# Nanobody substitutions against a bacterial MBL fold metallo-hydrolase

Target, a bacterial MBL fold metallo-hydrolase: MRFSVLGSGSGGNVSYVETRETRILVDAGLSCREIERRLGLLELEPTDVDGIVVTHEHIDHVRGVGVFARRYQVPVLINRATFSRCSGSIGNIPTPVFFNTGETLTFKDVEIHFISKCHDAADPVALTLSCDGYKLGLVTDLGRPTSLILDSIQGCDALVLEFNHDTEMLELGPYPLELKRRIRGPDGHLSNEQAAQILEMVAHEHLELIVLAHLSEVNNREQLAYREAKRIVEKACPRGPSIIVSTQNDPIPLVHIGAKAEGVSR

Starting nanobody, numbered sequentially along the chain: QLQLVESGGGLVQAGGSMRLSCAASGFILSGSSGWHRQAPGKQRELVAKILADFAAYDDSVKGRFTISRDNTKNTVYLQMNSLKVEDTAVYYCAAKPWRRRDGDWYWGQGTQVTVSS

Here is the predicted structure of the unmutated complex.
Amino acid sequence: MRFSVLGSGSGGNVSYVETRETRILVDAGLSCREIERRLGLLELEPTDVDGIVVTHEHIDHVRGVGVFARRYQVPVLINRATFSRCSGSIGNIPTPVFFNTGETLTFKDVEIHFISKCHDAADPVALTLSCDGYKLGLVTDLGRPTSLILDSIQGCDALVLEFNHDTEMLELGPYPLELKRRIRGPDGHLSNEQAAQILEMVAHEHLELIVLAHLSEVNNREQLAYREAKRIVEKACPRGPSIIVSTQNDPIPLVHIGAKAEGVSR
Amino acid sequence: QLQLVESGGGLVQAGGSMRLSCAASGFILSGSSGWHRQAPGKQRELVAKILADFAAYDDSVKGRFTISRDNTKNTVYLQMNSLKVEDTAVYYCAAKPWRRRDGDWYWGQGTQVTVSS
Repeated sequence: MRFSVLGSGSGGNVSYVETRETRILVDAGLSCREIERRLGLLELEPTDVDGIVVTHEHIDHVRGVGVFARRYQVPVLINRATFSRCSGSIGNIPTPVFFNTGETLTFKDVEIHFISKCHDAADPVALTLSCDGYKLGLVTDLGRPTSLILDSIQGCDALVLEFNHDTEMLELGPYPLELKRRIRGPDGHLSNEQAAQILEMVAHEHLELIVLAHLSEVNNREQLAYREAKRIVEKACPRGPSIIVSTQNDPIPLVHIGAKAEGVSR
Repeated sequence: QLQLVESGGGLVQAGGSMRLSCAASGFILSGSSGWHRQAPGKQRELVAKILADFAAYDDSVKGRFTISRDNTKNTVYLQMNSLKVEDTAVYYCAAKPWRRRDGDWYWGQGTQVTVSS
């Protein structure tokens, strides 16, 4: 299993996941042209994409869904509440595939599990992707954890987790008080310190990679998010996973999941 | 003041059961919390932890101990069953508030658990 975060932030979110038989986008929050450009930076072909999975209807997750799906004639995996909220803005979808939150969907050789999350949207989901015994968790745009999310991301070999803001930077920052309260609220975004509590709960000795995602350009710094994650990982994981900070403007390198486990195993 | 107060410790025979309680005052148990223990001459070790009702356990206590939280009482519990002599230790409650700026853990004073053969 390989993956990349093509972009992460308020300007647009897109992730790419690849197995032996399957190539999917998780969200398409950038223009189709920009997604094509970023895939090209990784030497990936947009024509090889098999489908798009949508987590929720916010524009930074759906901006390019319609154009990409029509241009490449790929299915869009989406729940009905989310589709109802964004169908007007994304336009005609050639092949909508509706899922129910809480289900596991098999898409080619990938099992996709959809988990309800606390975020300000119609029916927002986090998800896990499993193939050949390897598991990737994508948990972004989250205000607080639930037992469902924590249980679902146990045993992930790689985790994409939201590290939105430093608590002090948000408190002292330029946002109106009402926006600060909304970001801090149960349907808002995780602080670096809150994300670290989640990571401490789910980190284990076989965790290979953590991607820090959805960092606020205003209320965070990459080094602050990195330091919080590293502090937890050094205590919980003797082998230490790789830590990558994703950004709005550049894809992370295409990363192999399972490289550390491909030695002599039972 | 911000405090964690453990209760429920004492003397119990091997194979017995005991429930520890940890009540928080001055803050809400909304973040990570758990139980640690320190046997004589040993380092303090994690026993169990909980966040959002998801629980994790040290291998030595899996299947025997259960951590739980009661939000209405602002209390975290450790139910200890099938107790063994090696479970003898001082048990400490720990918690980290969800919305606090500082990243520091709060600790209780500890409660003695003694398992006799």

All structures and changes in binding described here are computed, not measured.

## CDR2 and the target helix around M201

Q: In step 1, the binder's CDR2 residue A56 only grazes target M201. What is the expected binding outcome of A56K?

A: Probably improved binding, so this variant becomes the current lead. K56 rests against M201 and hydrogen-bonds to its backbone, so the longer side chain likely spans a gap that alanine cannot. Elsewhere, binder R101 switches its salt bridge from target E171 to E168.

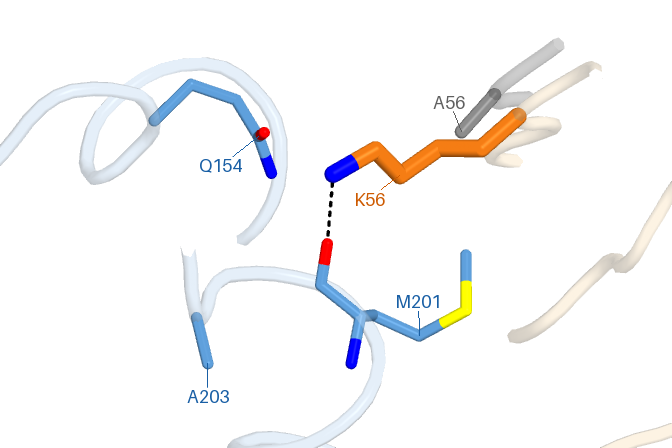
A56K near target Q154, M201 and A203, with the old side chain gray, the new one orange and target residues blue. In every panel, a dashed line is a polar contact in that particular model; a bond that most other predictions lack is treated as absent in the text.

Q: Step 2 is S32L/W105Y. In CDR1, S32 hydrogen-bonds to target Q197 through both backbone and side chain, while W105 in CDR3 brushes target E200. Is binding predicted to drop?

A: No, it's predicted to rise, and both substitutions are kept. L32 retains the backbone bond and lies against target Q197, E200 and M201, while Y105 contacts and hydrogen-bonds to E200. The added nonpolar surface, the new hydroxyl or both could be responsible.

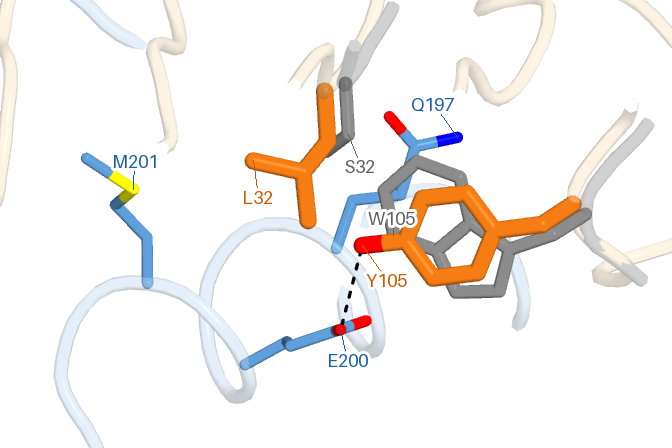
S32L/W105Y beside target Q197, E200 and M201.

Q: Step 3 concerns F54 in CDR2, which sits against target S147, L150, D151, Q154 and M201. Assuming the F54Y variant were built, would it beat the current lead at binding?

A: Most likely, yes, by prediction, and Y54 is carried forward. The ring keeps the same neighbours and adds a hydrogen bond to D151. Tyrosine seems to suit a nonpolar patch with an acidic edge.

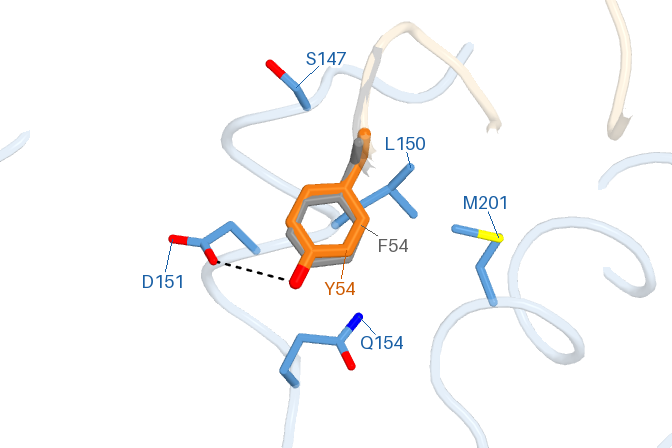
F54Y among target S147, L150, D151, Q154 and M201.

## The CDR loops around target R144, P145 and Q194

Q: In step 4, R99 of CDR3 hydrogen-bonds to the backbone of target R184. What is the expected binding outcome of R99Q?

A: Probably unchanged binding, so the current lead stands. Q99 only skims target R184 and Q194, and binder L32 loses contact with target M201. The arginine's hydrogen bond appears to bring little net benefit.

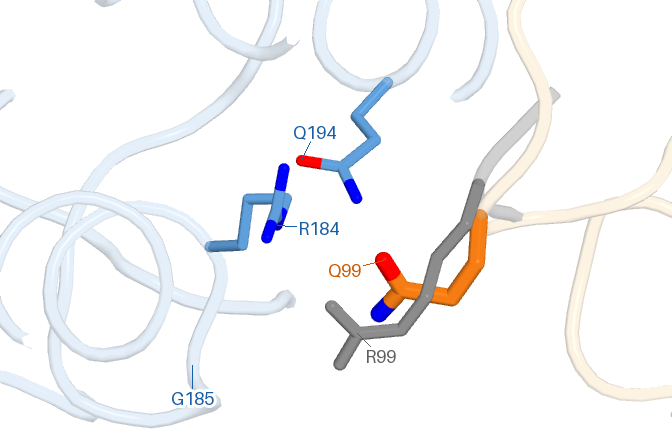
R99Q near target R184, G185 and Q194.

Q: Step 5 alters A52 in CDR2, which nestles against target P145 and T146 and shares a backbone-to-backbone hydrogen bond with S147. Assume A52S were introduced. Is binding predicted to drop?

A: No, it's predicted to stay level, and alanine remains. S52 touches T146 and hydrogen-bonds to the P145 backbone, while binder W98 gains contact with target I198. Serine is presumably small enough to fit, its new bond offsetting the one lost with S147.

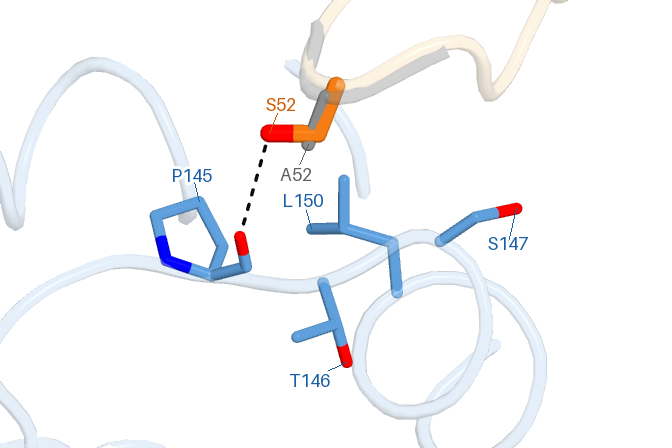
A52S beside target P145, T146, S147 and L150.

Q: Step 6 returns to binder R99 and its bond to the target R184 backbone. Would an R99D variant beat the current lead at binding?

A: Most likely, yes: binding is predicted to improve, and D99 is adopted. It makes only slight contact with target Q194, and binder W98 again picks up target I198, so contacts hardly explain the gain. Since neutral glutamine made no difference, a negative charge may be what suits the nearby target R144 and R184.

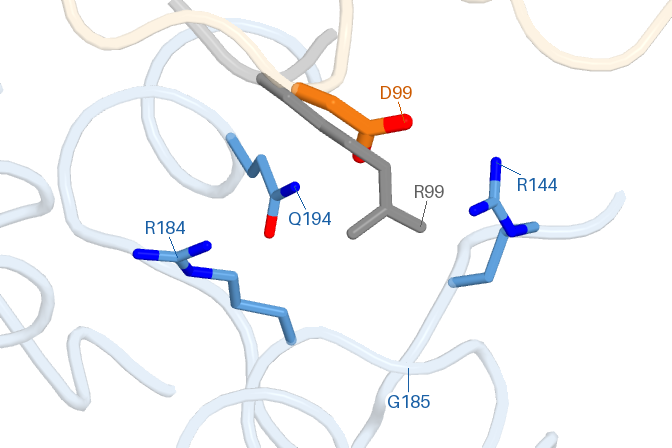
R99D near target R144, R184, G185 and Q194.

Q: In step 7, S30 of CDR1 has no lasting target contact, and R100 of CDR3 just reaches target T167. What is the expected binding outcome of S30D/R100S?

A: Probably improved binding, and both join the current lead. D30 grazes target R144, S100 grazes target T167, E193 and Q197, and binder R101 lets go of target T167 and E168. These faint contacts do not explain the gain, and neither substitution can be credited alone.

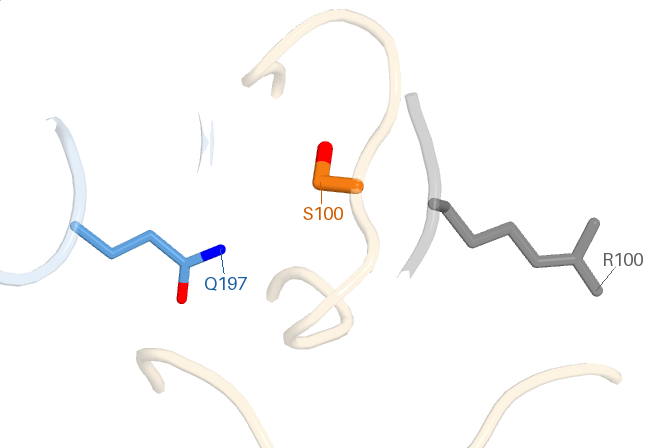
R100S with target Q197.

Q: Step 8 is A52G/W98L. Binder A52 meets target P145, T146 and S147. W98 in CDR3 lies against target R144, P145, L190, Q194, Q197 and I198, its backbone hydrogen-bonding to both glutamines. Is binding predicted to drop?

A: Yes, it's predicted to drop sharply, and neither is kept. G52 has no stable contact, and L98 retains only contact with Q194 and the backbone bond to Q197. Binder Y54 gains a backbone bond to S147, but binder D99 loses a hydrogen bond it makes to Q194 in the current lead. Shrinking both side chains probably leaves the surface around P145 poorly filled.

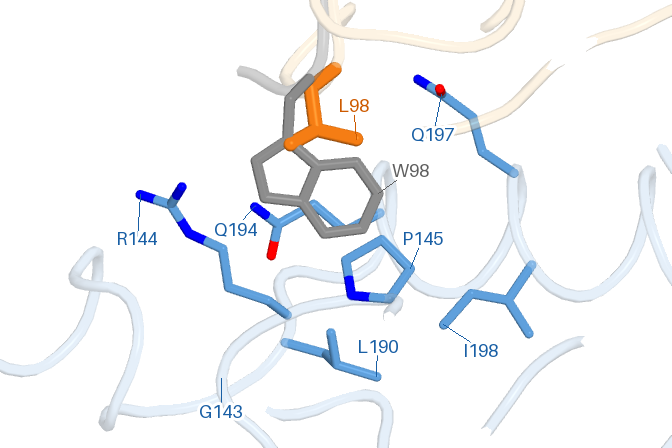
W98L among target R144, P145, L190, Q194, Q197 and I198.

Q: Step 9 revisits binder D30, in light contact with target R144. Assuming the D30N variant were built, would it bind better than the current lead?

A: Probably not; they're predicted to be even, so D30 stays. N30 makes no persistent contact, and the tie suggests that a negative charge here matters little.

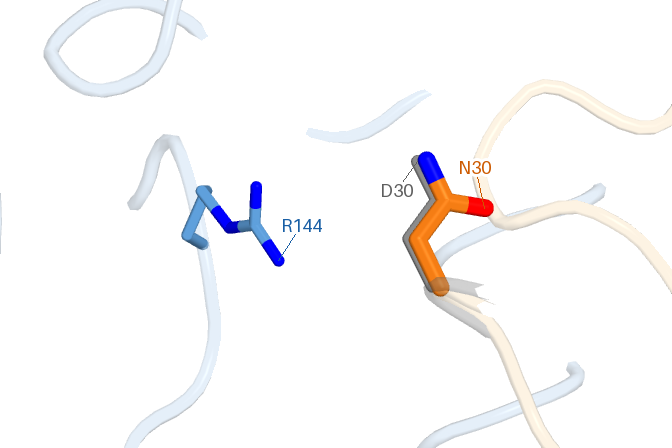
D30N near target R144.

## CDR3 and CDR2 across the target's helices and P145 loop

Q: In step 10, R101 of CDR3 currently forms a salt bridge with target E171. What is the expected binding outcome of R101K?

A: Probably unchanged binding, and R101 is retained. K101 preserves the salt bridge and also touches target T167, so either positive side chain seems to serve.

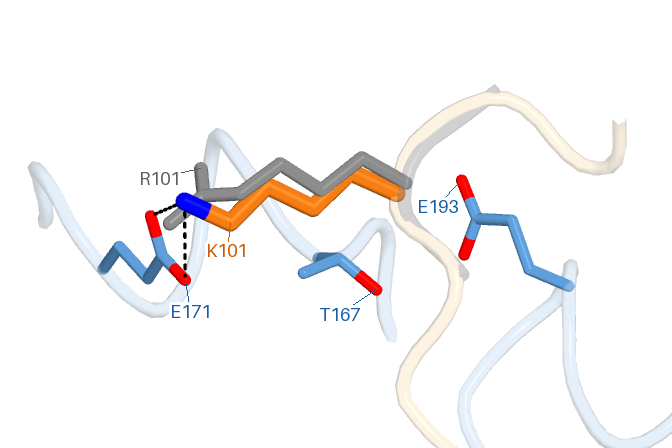
R101K beside target T167, E171 and E193.

Q: Step 11 is A52L/D99L. Binder A52 fits against target P145 and T146 with a backbone bond to S147, and binder D99 hydrogen-bonds to target Q194. Is binding predicted to drop?

A: Yes, it's predicted to drop, and the pair is set aside. L52 still touches P145 and T146, but the S147 bond passes to binder D53, and binder L51 loses target P145 and Q197. L99 merely brushes target R184 and Q194. Extra bulk at 52 may displace CDR2, though losing the aspartate could also account for the decline.

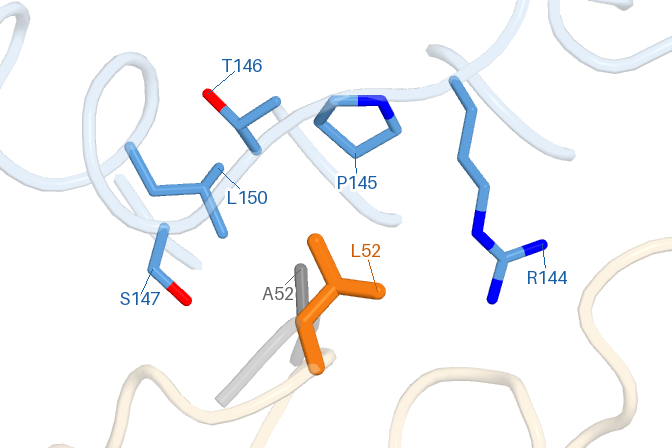
A52L beside target R144, P145, T146, S147 and L150.

Q: Step 12 concerns K96 in CDR3, which leans on target Q197 and forms a salt bridge with E200, close to the like charge of target R231. Would a K96Y variant beat the current lead at binding?

A: Probably not; it's predicted to fall short, so K96 stays. Y96 keeps the Q197 contact and hydrogen-bonds to R231 and the target E193 backbone. These bonds apparently cannot replace the salt bridge, even with the repulsion removed.

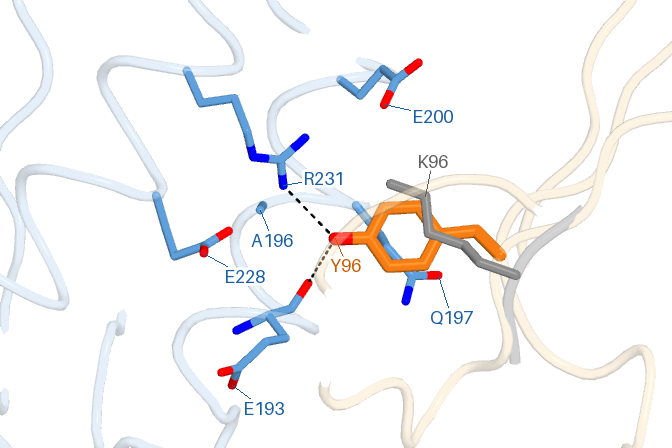
K96Y among target E193, Q197, E200 and R231.

Q: In step 13, P97 of CDR3 hydrogen-bonds to target Q197 through its backbone. What is the expected binding outcome of P97I?

A: Probably unchanged binding, and proline remains. I97 makes the same backbone bond, which likely explains why the side chain can vary. Binder R101 gains a salt bridge with target E168, while binder D99 loses its bond to target Q194.

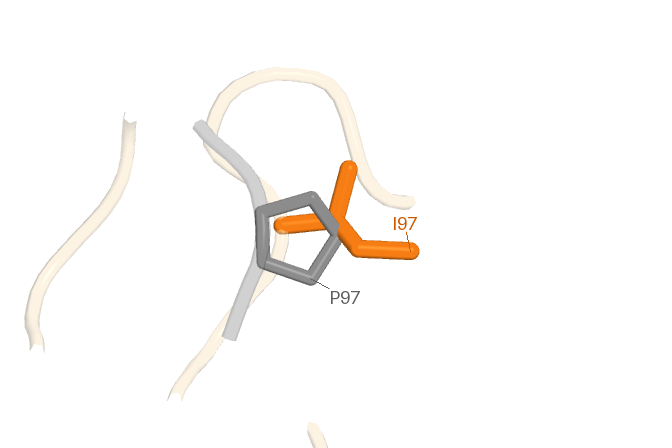
P97I, with no target residue close enough to be drawn.

Q: Step 14 is Y54I/W98L. Binder Y54 covers target S147, L150, D151, Q154 and M201, hydrogen-bonding to D151, while binder W98 spans target R144, P145, L190, Q194, Q197 and I198. Is binding predicted to drop?

A: Yes, it's predicted to fall, and the current lead stands. I54 gives up D151 and Q154, and L98 gives up L190, I198 and the backbone bond to Q194. Binder L51 and A52 also lose contacts. Branched side chains probably cover less of this surface than rings do, though each substitution's share is unknown.

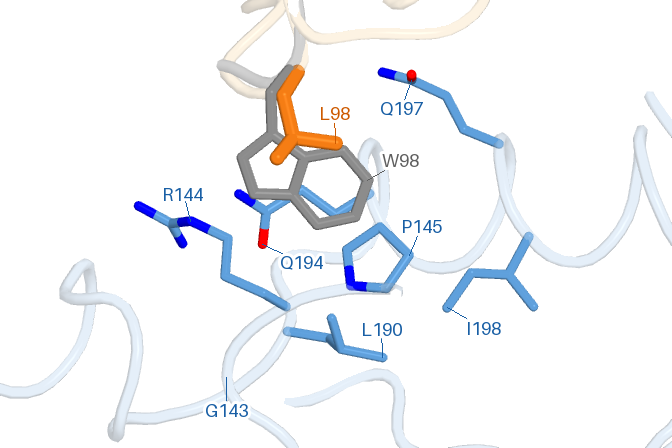
W98L with target R144, P145, L190, Q194, Q197 and I198.

Q: Step 15 alters L51 in CDR2, tucked among target P145, L150, Q197, I198 and M201. Assuming the L51Y variant were built, would it bind better than the current lead?

A: Probably not; it's predicted to fall far short, so L51 stays. Y51 loses Q197 and I198, binder L32 no longer rests on Q197, and binder A52 loses target P145 and T146. A large ring with a polar tip likely fits this mostly nonpolar pocket badly and unseats its neighbours.

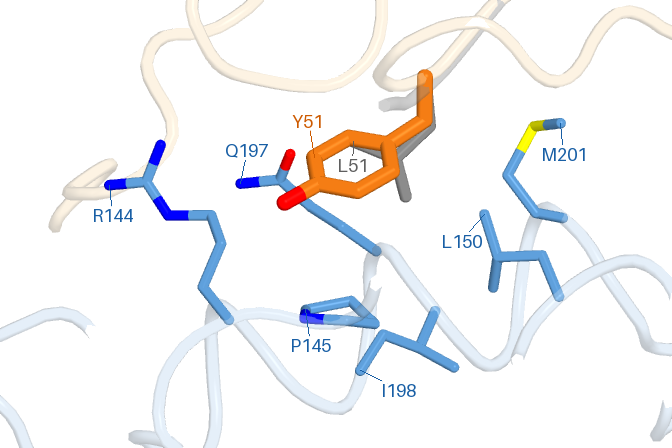
L51Y among target P145, L150, Q197, I198 and M201.

Q: In step 16, binder K96 touches target Q197 and pairs with E200, while binder W98 sits between the target's P145 loop and Q194 helix. What is the expected binding outcome of K96R/W98L?

A: Probably greatly diminished binding, so neither is kept. R96 touches Q197 but lacks the salt bridge, and L98 again loses target L190, I198 and the bond to Q194. Binder A52 slips from target P145, and binder Y54 from target D151 and M201. Every variant containing W98L fares worse, which implicates the tryptophan, although it is never replaced alone.

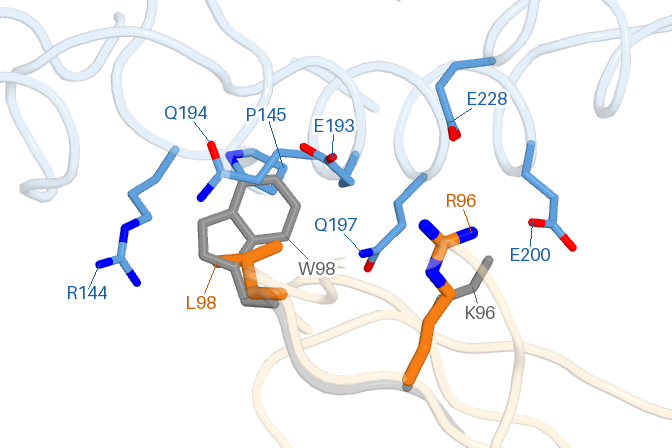
K96R/W98L near target R144, P145, Q194, Q197 and E200.

## The whole interface

The best design carries S30D/S32L/F54Y/A56K/R99D/R100S/W105Y. It is predicted to bind far better than the starting nanobody, and its interface is modelled with confidence.

Its sequence: QLQLVESGGGLVQAGGSMRLSCAASGFILDGLSGWHRQAPGKQRELVAKILADYAKYDDSVKGRFTISRDNTKNTVYLQMNSLKVEDTAVYYCAAKPWDSRDGDYYWGQGTQVTVSS

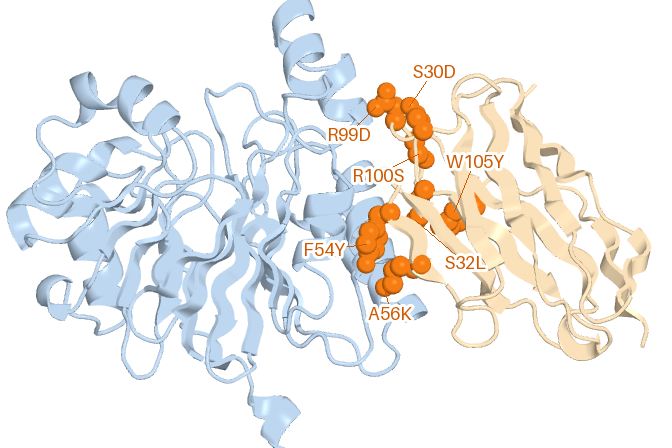
The final complex, with the target pale blue, the binder pale orange and side chains that differ from the start as orange spheres.

The predictions favor a closely fitted core over target P145, L150, I198 and M201: leucine at binder position 51, small alanine or serine at 52, tyrosine at 54 to reach target D151, and probably tryptophan at 98. Around that core, they favor lysine at 56 against target Q154 and M201, lysine at 96 paired with target E200, aspartate at 99, and the binder pairs L32 with Y105 and D30 with S100. Binder positions 30, 97 and 101 tolerate asparagine, isoleucine and lysine, respectively.

They disfavor a bulky ring at 51, giving up the salt bridge at 96, and the combinations that shrink W98 or place leucine at both 52 and 99.